A tryptophan on one strand of a Methylobacterium glyoxalase lay at our target site, along with a histidine, a tyrosine and a proline from the loops, and a stretch of strand rich in greasy side chains. The binder was a nanobody. All the structures and outcomes you will meet were computed, and none came from an experiment.

Here is the target: MNGDVGSTGGAILDHIEFAVADAERSRRFYEGALGSLGISVVIRLGPERSRTGGTRYGMGQDGYPRIWFHDGEAPGTPIHLALATSKRDIVNAFHRAALAAGGIDNGAPGIREQYHPSYYAAFVRDPDGNNIEVVCQVSN

And here is the starting nanobody, numbered straight along its chain: EVQLVESGGGQVETGGSLRLSCQASGSSVSEYTYAWFRQRPGKEREFVATIVNDDGTTTYGSSVKGRFTISRDNAKSTVYLQMNSLKPEDTAVYYCYALLVFKRSWGQGTQVTVSS

The predicted pose of the binder on its target:
Amino acid sequence: MNGDVGSTGGAILDHIEFAVADAERSRRFYEGALGSLGISVVIRLGPERSRTGGTRYGMGQDGYPRIWFHDGEAPGTPIHLALATSKRDIVNAFHRAALAAGGIDNGAPGIREQYHPSYYAAFVRDPDGNNIEVVCQVSN
Amino acid sequence: EVQLVESGGGQVETGGSLRLSCQASGSSVSEYTYAWFRQRPGKEREFVATIVNDDGTTTYGSSVKGRFTISRDNAKSTVYLQMNSLKPEDTAVYYCYALLVFKRSWGQGTQVTVSS
Repeated sequence: MNGDVGSTGGAILDHIEFAVADAERSRRFYEGALGSLGISVVIRLGPERSRTGGTRYGMGQDGYPRIWFHDGEAPGTPIHLALATSKRDIVNAFHRAALAAGGIDNGAPGIREQYHPSYYAAFVRDPDGNNIEVVCQVSN
Repeated sequence: EVQLVESGGGQVETGGSLRLSCQASGSSVSEYTYAWFRQRPGKEREFVATIVNDDGTTTYGSSVKGRFTISRDNAKSTVYLQMNSLKPEDTAVYYCYALLVFKRSWGQGTQVTVSS
């Protein structure tokens, strides 16, 4: 199953958006952390196009902004966001890159047997304390 | 809405250079993010380069980083892709792409062929 332009490919989420304390700080973190997944900023919207009067950033891997964050209002309670990949090497690269980008380690790459034997994941806290996970569930 | 017309494609030898142009027309042209994608023979379309609408920050696909440069000239409403050190695997149809929030626009594509 492939997602293409104009189709969700069976996925239920079109995009997500969450508040952060400082959009420029979060942009730097996420550009560094999510590069192994091919995710980068694809659009910025200034105060005139923002409900809060802050800056909004949209990130994606296919030119479509799937992950959004903005400032200009207080962040909510930290969330847990898990991003999927089919390769364990991408999980490993995410963890190294997210720590290098200033994230806080919240779980080194490895099997999470409490979930199942093929659940290979890593966890890093972003600048606002959100738990960012990258997971590969492909059987070896 | 924006319309996109690519030009500058053609045939070039390995190691050569080519510059693609994308002329944008319509409303709010300067507010769009622009990108290049390509479709190699038998492959799915893949990301090449992006220039973000605000500060002009650029991002590149791993296979082209260091060899390709995206830029834009807002006075001419034109986006460029400078392609240096070309390889046979760069042979593809190259598409200009524009994004404003969730609105996606594509050009018709221009063929680039890199010969051995």

At the outset, the binder's CDR1 and CDR2 loops lay along target residues Ser40 to Arg44, while CDR3 reached toward that tryptophan, Trp68. Each new design was built from, and compared with, the best so far, which I'll call the working design.

We began with Thr50Met, Asn53Glu and Thr59Ala, whose predicted effect on binding was strongly negative. In CDR2, Asn53 had hydrogen-bonded to the backbone of target Arg44, Thr59 had rested on target Ser40, and Thr50 had only grazed target Val41. No reliable pose emerged. Glutamate cannot donate a hydrogen bond as asparagine can, though any of the three could have been responsible.

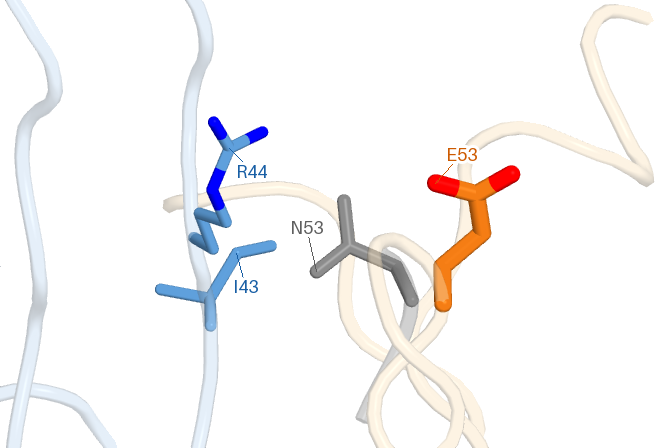
Asn53Glu, laid onto the earlier design's pose, with the old side chain gray, the new one orange, and target Ile43 and Arg44 blue. In every panel, a dashed line is a polar contact in that particular model; only those that persist from model to model count as bonds in the text.

After Val52Ile, Asp54Glu and Phe102Ser, modelled binding moved sharply downward. Binder Val52 had sat against target Val41 and Ile43, Asp54 had formed a salt bridge with target Arg44, and Phe102 had nestled among target His15, Tyr64, Pro65 and Trp68. The complex became uncertain, perhaps because both CDR2 side chains grew while serine left a gap.

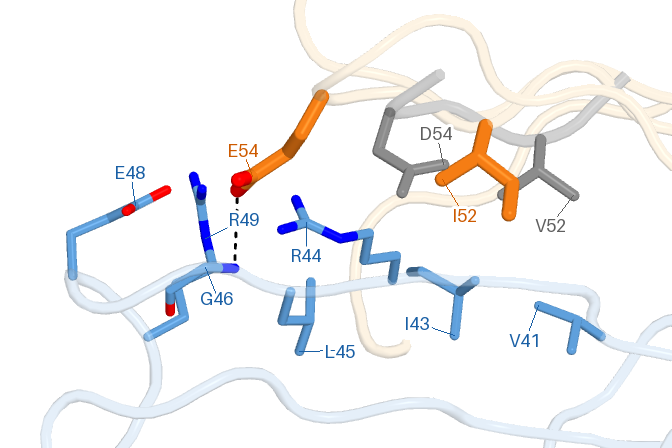
Val52Ile and Asp54Glu near target Val41, Ile43 and Arg44.

Thr33Ile seemed to diminish predicted affinity. This CDR1 threonine had touched target Val42 and hydrogen-bonded to its backbone. Isoleucine, with no hydroxyl, simply leaned on target Ile43, and the binder also lost its Glu31 salt bridge and Asn53 backbone bond. I infer that the hydroxyl helped align the loops with the strand.

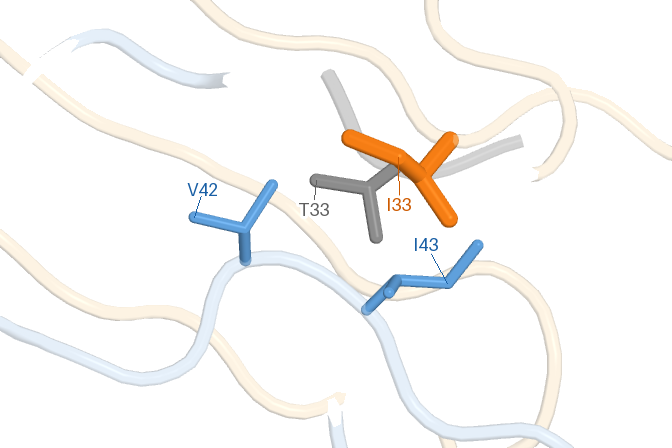
Thr33Ile beside target Val42 and Ile43.

A design with Glu31Asp, Thr59Ser and Arg104Tyr was expected to bind worse than the working design. Asp31 kept the salt bridge to target Arg49, and Ser59 traded target Ser40 for a hydrogen bond to the target's own Glu31. In CDR3, position 104 left target Tyr64 for Val5, while binder Asp55 switched from target Arg27 to Arg44. These new contacts apparently did not make up for the old.

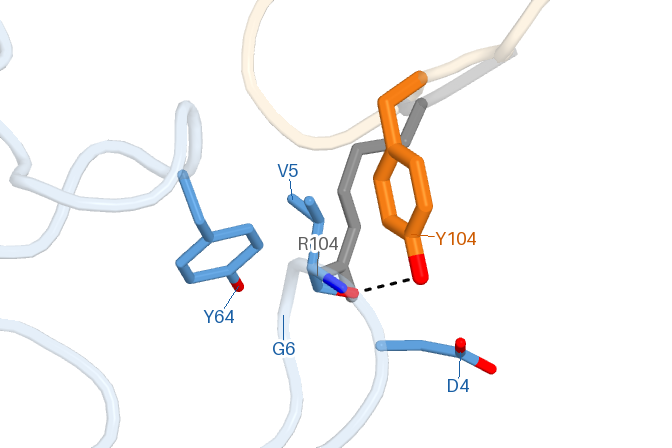
Arg104Tyr with target Val5 and Tyr64.

The computed effect of Arg104Lys was about neutral. Lysine lay against target Tyr64 as arginine had, suggesting that either long, positive side chain could serve. We kept arginine.

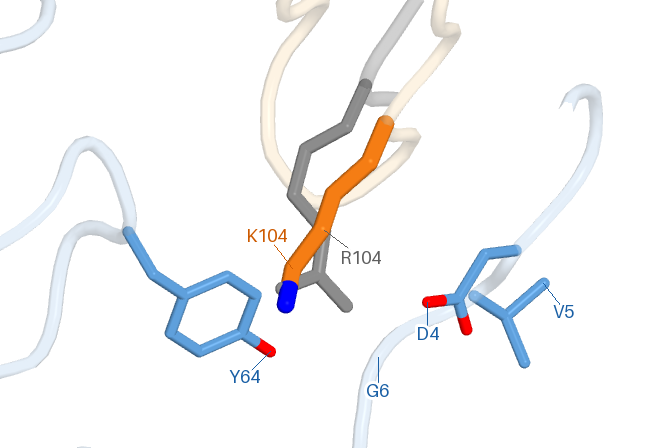
Arg104Lys with target Val5 and Tyr64.

With Glu31Gly, Asp54Asn and Leu99Met, predicted binding went down. Met99 preserved leucine's contacts with target Val42, Ile43 and Pro65. But Gly31 gave up the salt bridge to target Arg49, and neutral Asn54 merely brushed target Arg44. Removing both acids from an arginine-rich surface was the likeliest cost.

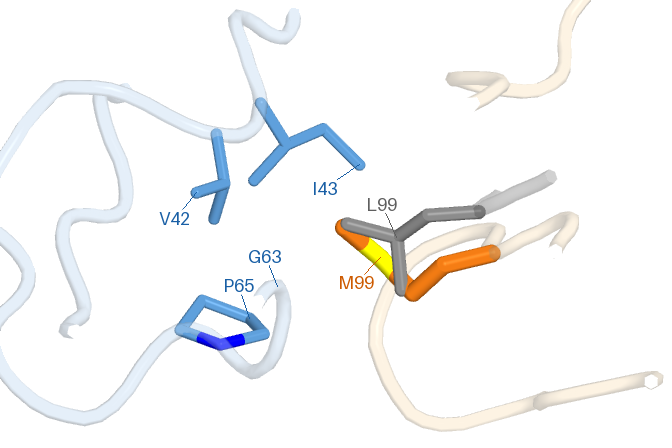
Leu99Met among target Val42, Ile43 and Pro65.

Asp54Asn, Thr57Asn and Leu99Arg together appeared to cut modelled affinity severely, and the nanobody could not be placed with confidence. The mutations removed the acid facing target Arg44, replaced a threonine bonded to target Arg27, and put a charge into leucine's hydrophobic patch. Their shares could not be separated.

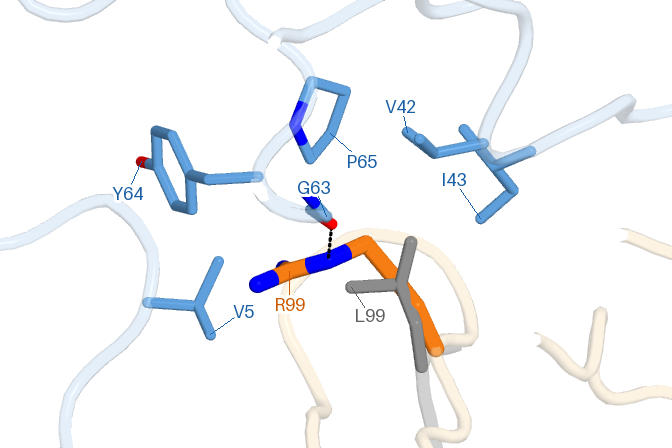
Leu99Arg near target Val42, Ile43 and Pro65.

Thr59Lys was predicted to bind better, and it became the working design. Lysine rested on target Ser40 just as threonine had. Elsewhere, binder Leu100 gained contact with target Arg49, while Asp55 lost its salt bridge to target Arg27 and some packing along the strand dropped away. The contacts did not really explain the gain.

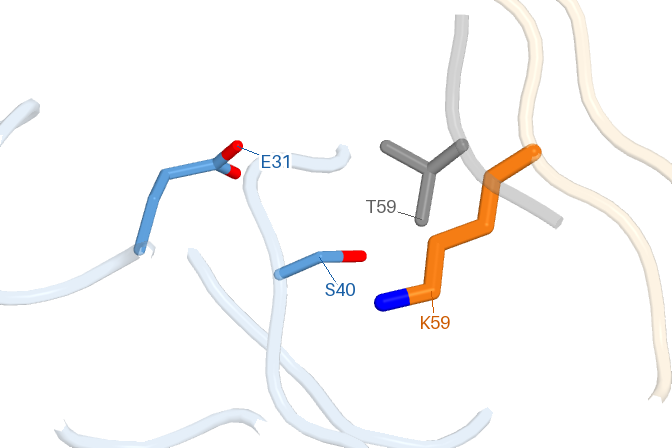
Thr59Lys with target Glu31 and Ser40.

The predicted effect of Tyr97Asp, Leu100Ile and Phe102Asn was positive, and all three were carried forward. Asp97 gave up tyrosine's hold on target Gly63, and Ile100 stayed against target Arg49. Asn102 retained phenylalanine's packing on target His15, Tyr64 and Trp68, and added hydrogen bonds to Tyr64, Trp68 and the Pro65 backbone. Aromatic side chains can carry polar groups too, and an amide plausibly suited these, although this design alone could not assign the credit.

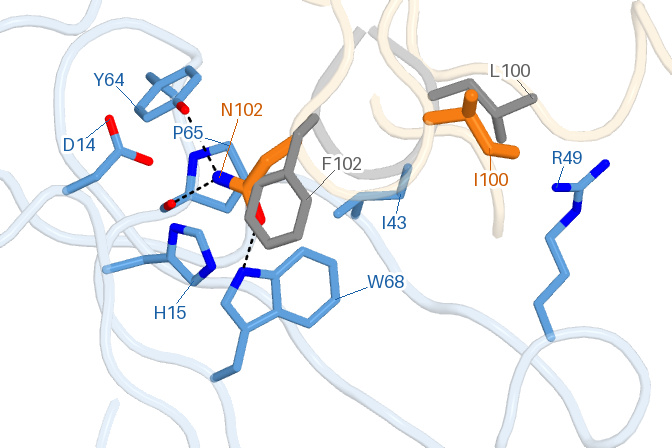
Phe102Asn and Leu100Ile with target His15, Arg49, Tyr64, Pro65 and Trp68.

Leu99Trp, Ile100Gly and Arg104Tyr sent computed binding steeply downward, leaving no trustworthy pose. In the working design, Leu99 touched target Ile43, Tyr64 and Pro65, and Arg104 now hydrogen-bonded to the backbone of target Gly63. Large rings may have crowded these spots, while glycine removed the packing on target Arg49 and perhaps loosened CDR3.

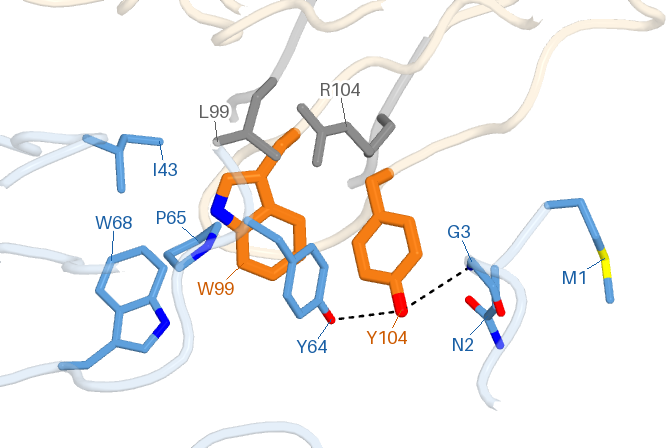
Leu99Trp and Arg104Tyr near target Ile43, Tyr64 and Pro65.

Ser28Lys, Thr33Asp and Val101Thr seemed to weaken predicted affinity greatly. Binder Ser28 had been at the fringe of target Arg49, Thr33 had gripped target Val42, and Val101 had met target Leu45. No convincing complex formed. Each mutation had a possible cost: like charges at 28, a lost hydroxyl at 33, and a polar group against leucine at 101.

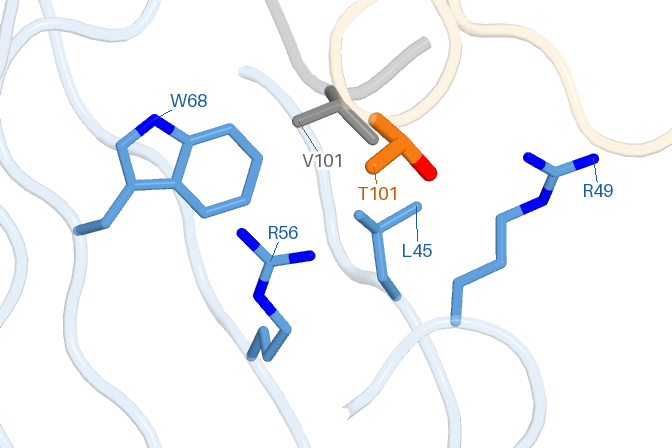
Val101Thr, laid onto the earlier design's pose, near target Leu45 and Trp68.

Relative to the working design, Glu31Val, Leu99Tyr and Ile100Phe were expected to bind far worse. Valine could not keep the salt bridge to target Arg49, and aromatic rings replaced the aliphatic side chains facing target Ile43 and Arg49. With the pose unresolved, lost charge and added bulk both remained suspects.

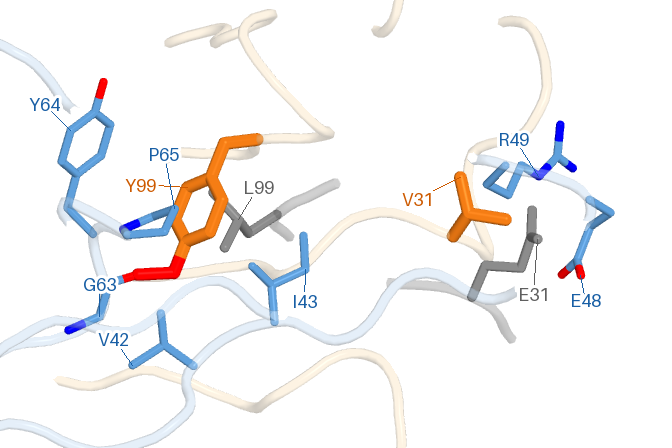
Leu99Tyr and Glu31Val with target Ile43, Arg49 and Pro65.

Leu99Asn alone had a negative effect on modelled binding. Asparagine kept target Pro65 but let go of Ile43 and Tyr64, and binder Arg104 lost its backbone bond. Fresh hydrogen bonds from binder Ser28 and Lys59 did not compensate. Leucine's hydrocarbon surface, in that particular shape, probably linked the target's strand and loop.

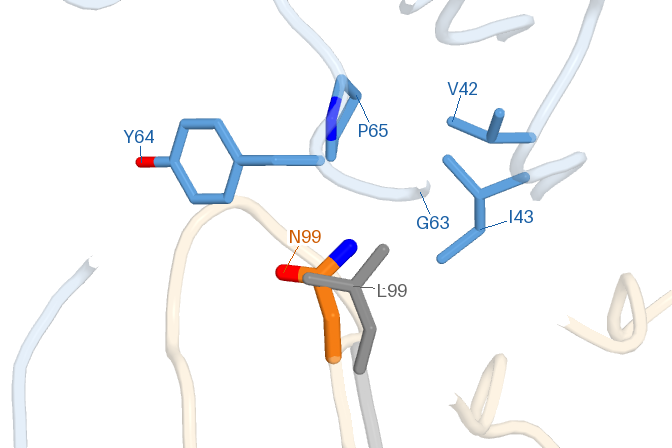
Leu99Asn among target Ile43, Tyr64 and Pro65.

After Arg104Asn, predicted binding fell. The shorter side chain lost the bond to the backbone of target Gly63 and only skimmed Tyr64, although binder Lys59 again picked up hydrogen bonds. Since lysine had been tolerated earlier, reach and perhaps positive charge seemed to matter here.

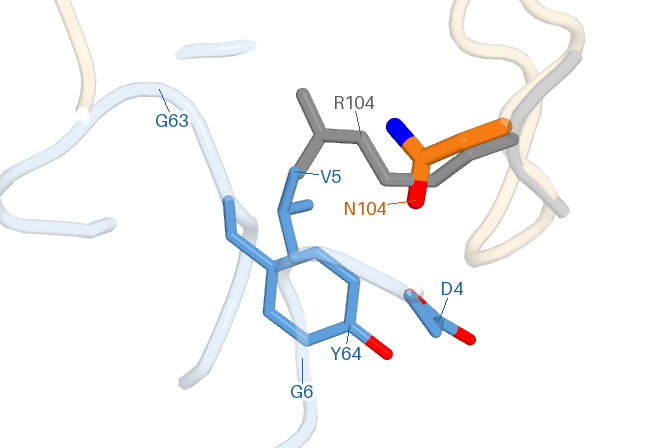
Arg104Asn near target Gly63 and Tyr64.

Lys59Thr, Leu99Ile and Asn102Trp appeared to reduce computed affinity drastically, and the pose became doubtful. Position 59, by then scarcely touching target Ser40, went back to threonine, and isoleucine altered the shape facing target Ile43. Tryptophan was probably too bulky to reproduce the amide's bonds around target Trp68, but it was not tested alone.

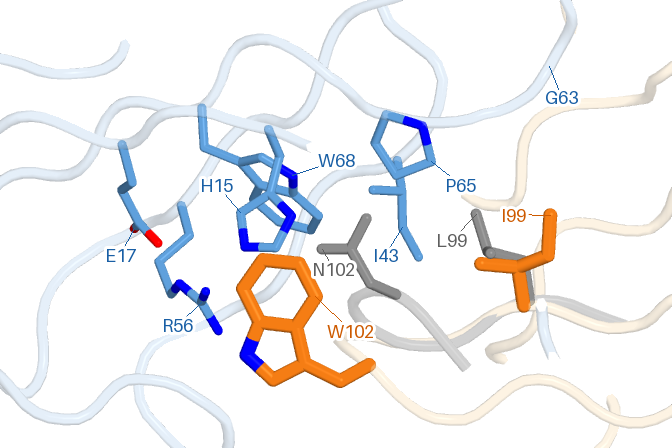
Asn102Trp and Leu99Ile with target His15, Ile43, Pro65 and Trp68.

Glu31Leu, Val101Phe and Arg104Leu were predicted to bind much worse than the working design. They removed the side chains bonded to target Arg49 and Gly63, and enlarged the one against target Leu45. No dependable pose was found, hinting that extra hydrophobic surface was a poor substitute for those polar links.

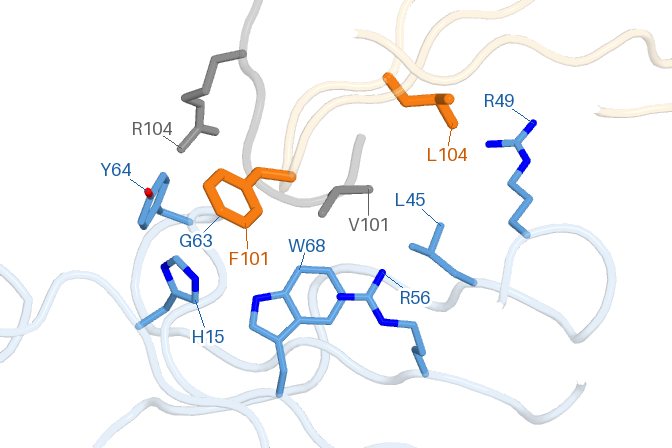
Val101Phe and Arg104Leu near target Leu45, Gly63 and Tyr64.

The predicted effect of Asn102Ile was strongly negative. Isoleucine still touched target His15 and Tyr64, but it lost Trp68 and all of asparagine's hydrogen bonds, and binder Leu99 slipped off target Tyr64. This single mutation was good evidence that the pocket suited a flat, hydrogen-bonding amide far better than a branched hydrocarbon.

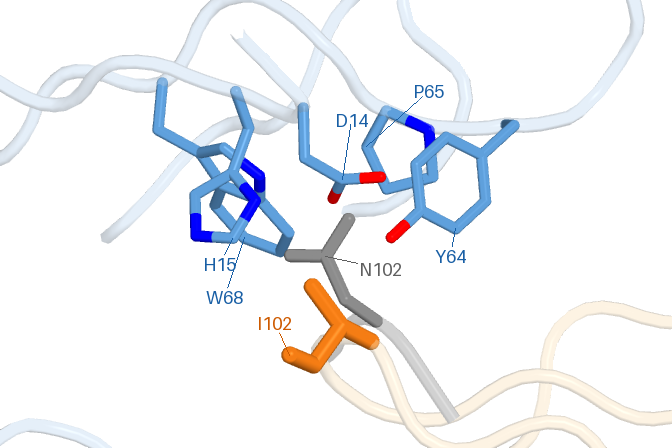
Asn102Ile among target His15, Tyr64, Pro65 and Trp68.

The best design therefore carried Thr59Lys, Tyr97Asp, Leu100Ile and Phe102Asn. It was predicted to bind far better than the start, with a confidently modelled interface.

Here is its sequence: EVQLVESGGGQVETGGSLRLSCQASGSSVSEYTYAWFRQRPGKEREFVATIVNDDGTTKYGSSVKGRFTISRDNAKSTVYLQMNSLKPEDTAVYYCDALIVNKRSWGQGTQVTVSS

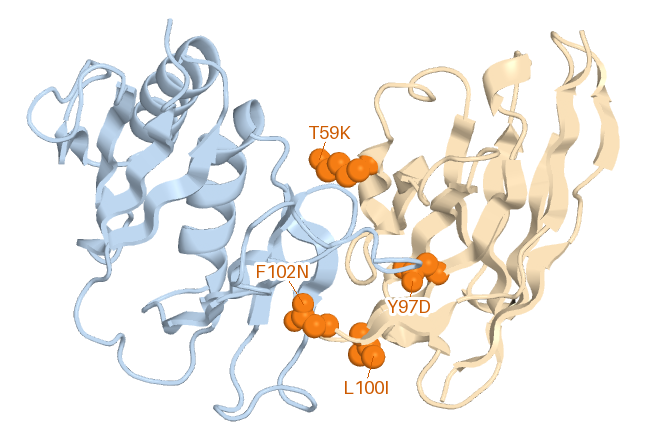
The final complex, with the target pale blue, the binder pale orange, and side chains that differ from the start as orange spheres.

So what did this target want? The predictions favored asparagine at binder position 102, bonded to target Tyr64, Trp68 and the Pro65 backbone, with leucine at 99 spanning target Ile43, Tyr64 and Pro65. They favored threonine at 33 for the backbone of target Val42, and a long, basic side chain at 104 along target Tyr64. Lysine at 59 helped, for reasons that stayed unclear.

On weaker evidence, from combined mutations, they favored binder Glu31 and Asp54 opposite target Arg49 and Arg44, Asn53 for the strand backbone, and modest aliphatic side chains at 52, 100 and 101. They argued against polar residues at 99, large rings from 99 to 101, a short side chain at 104, and above all trading the hydrogen-bonding groups at 33 and 102 for plain hydrocarbon.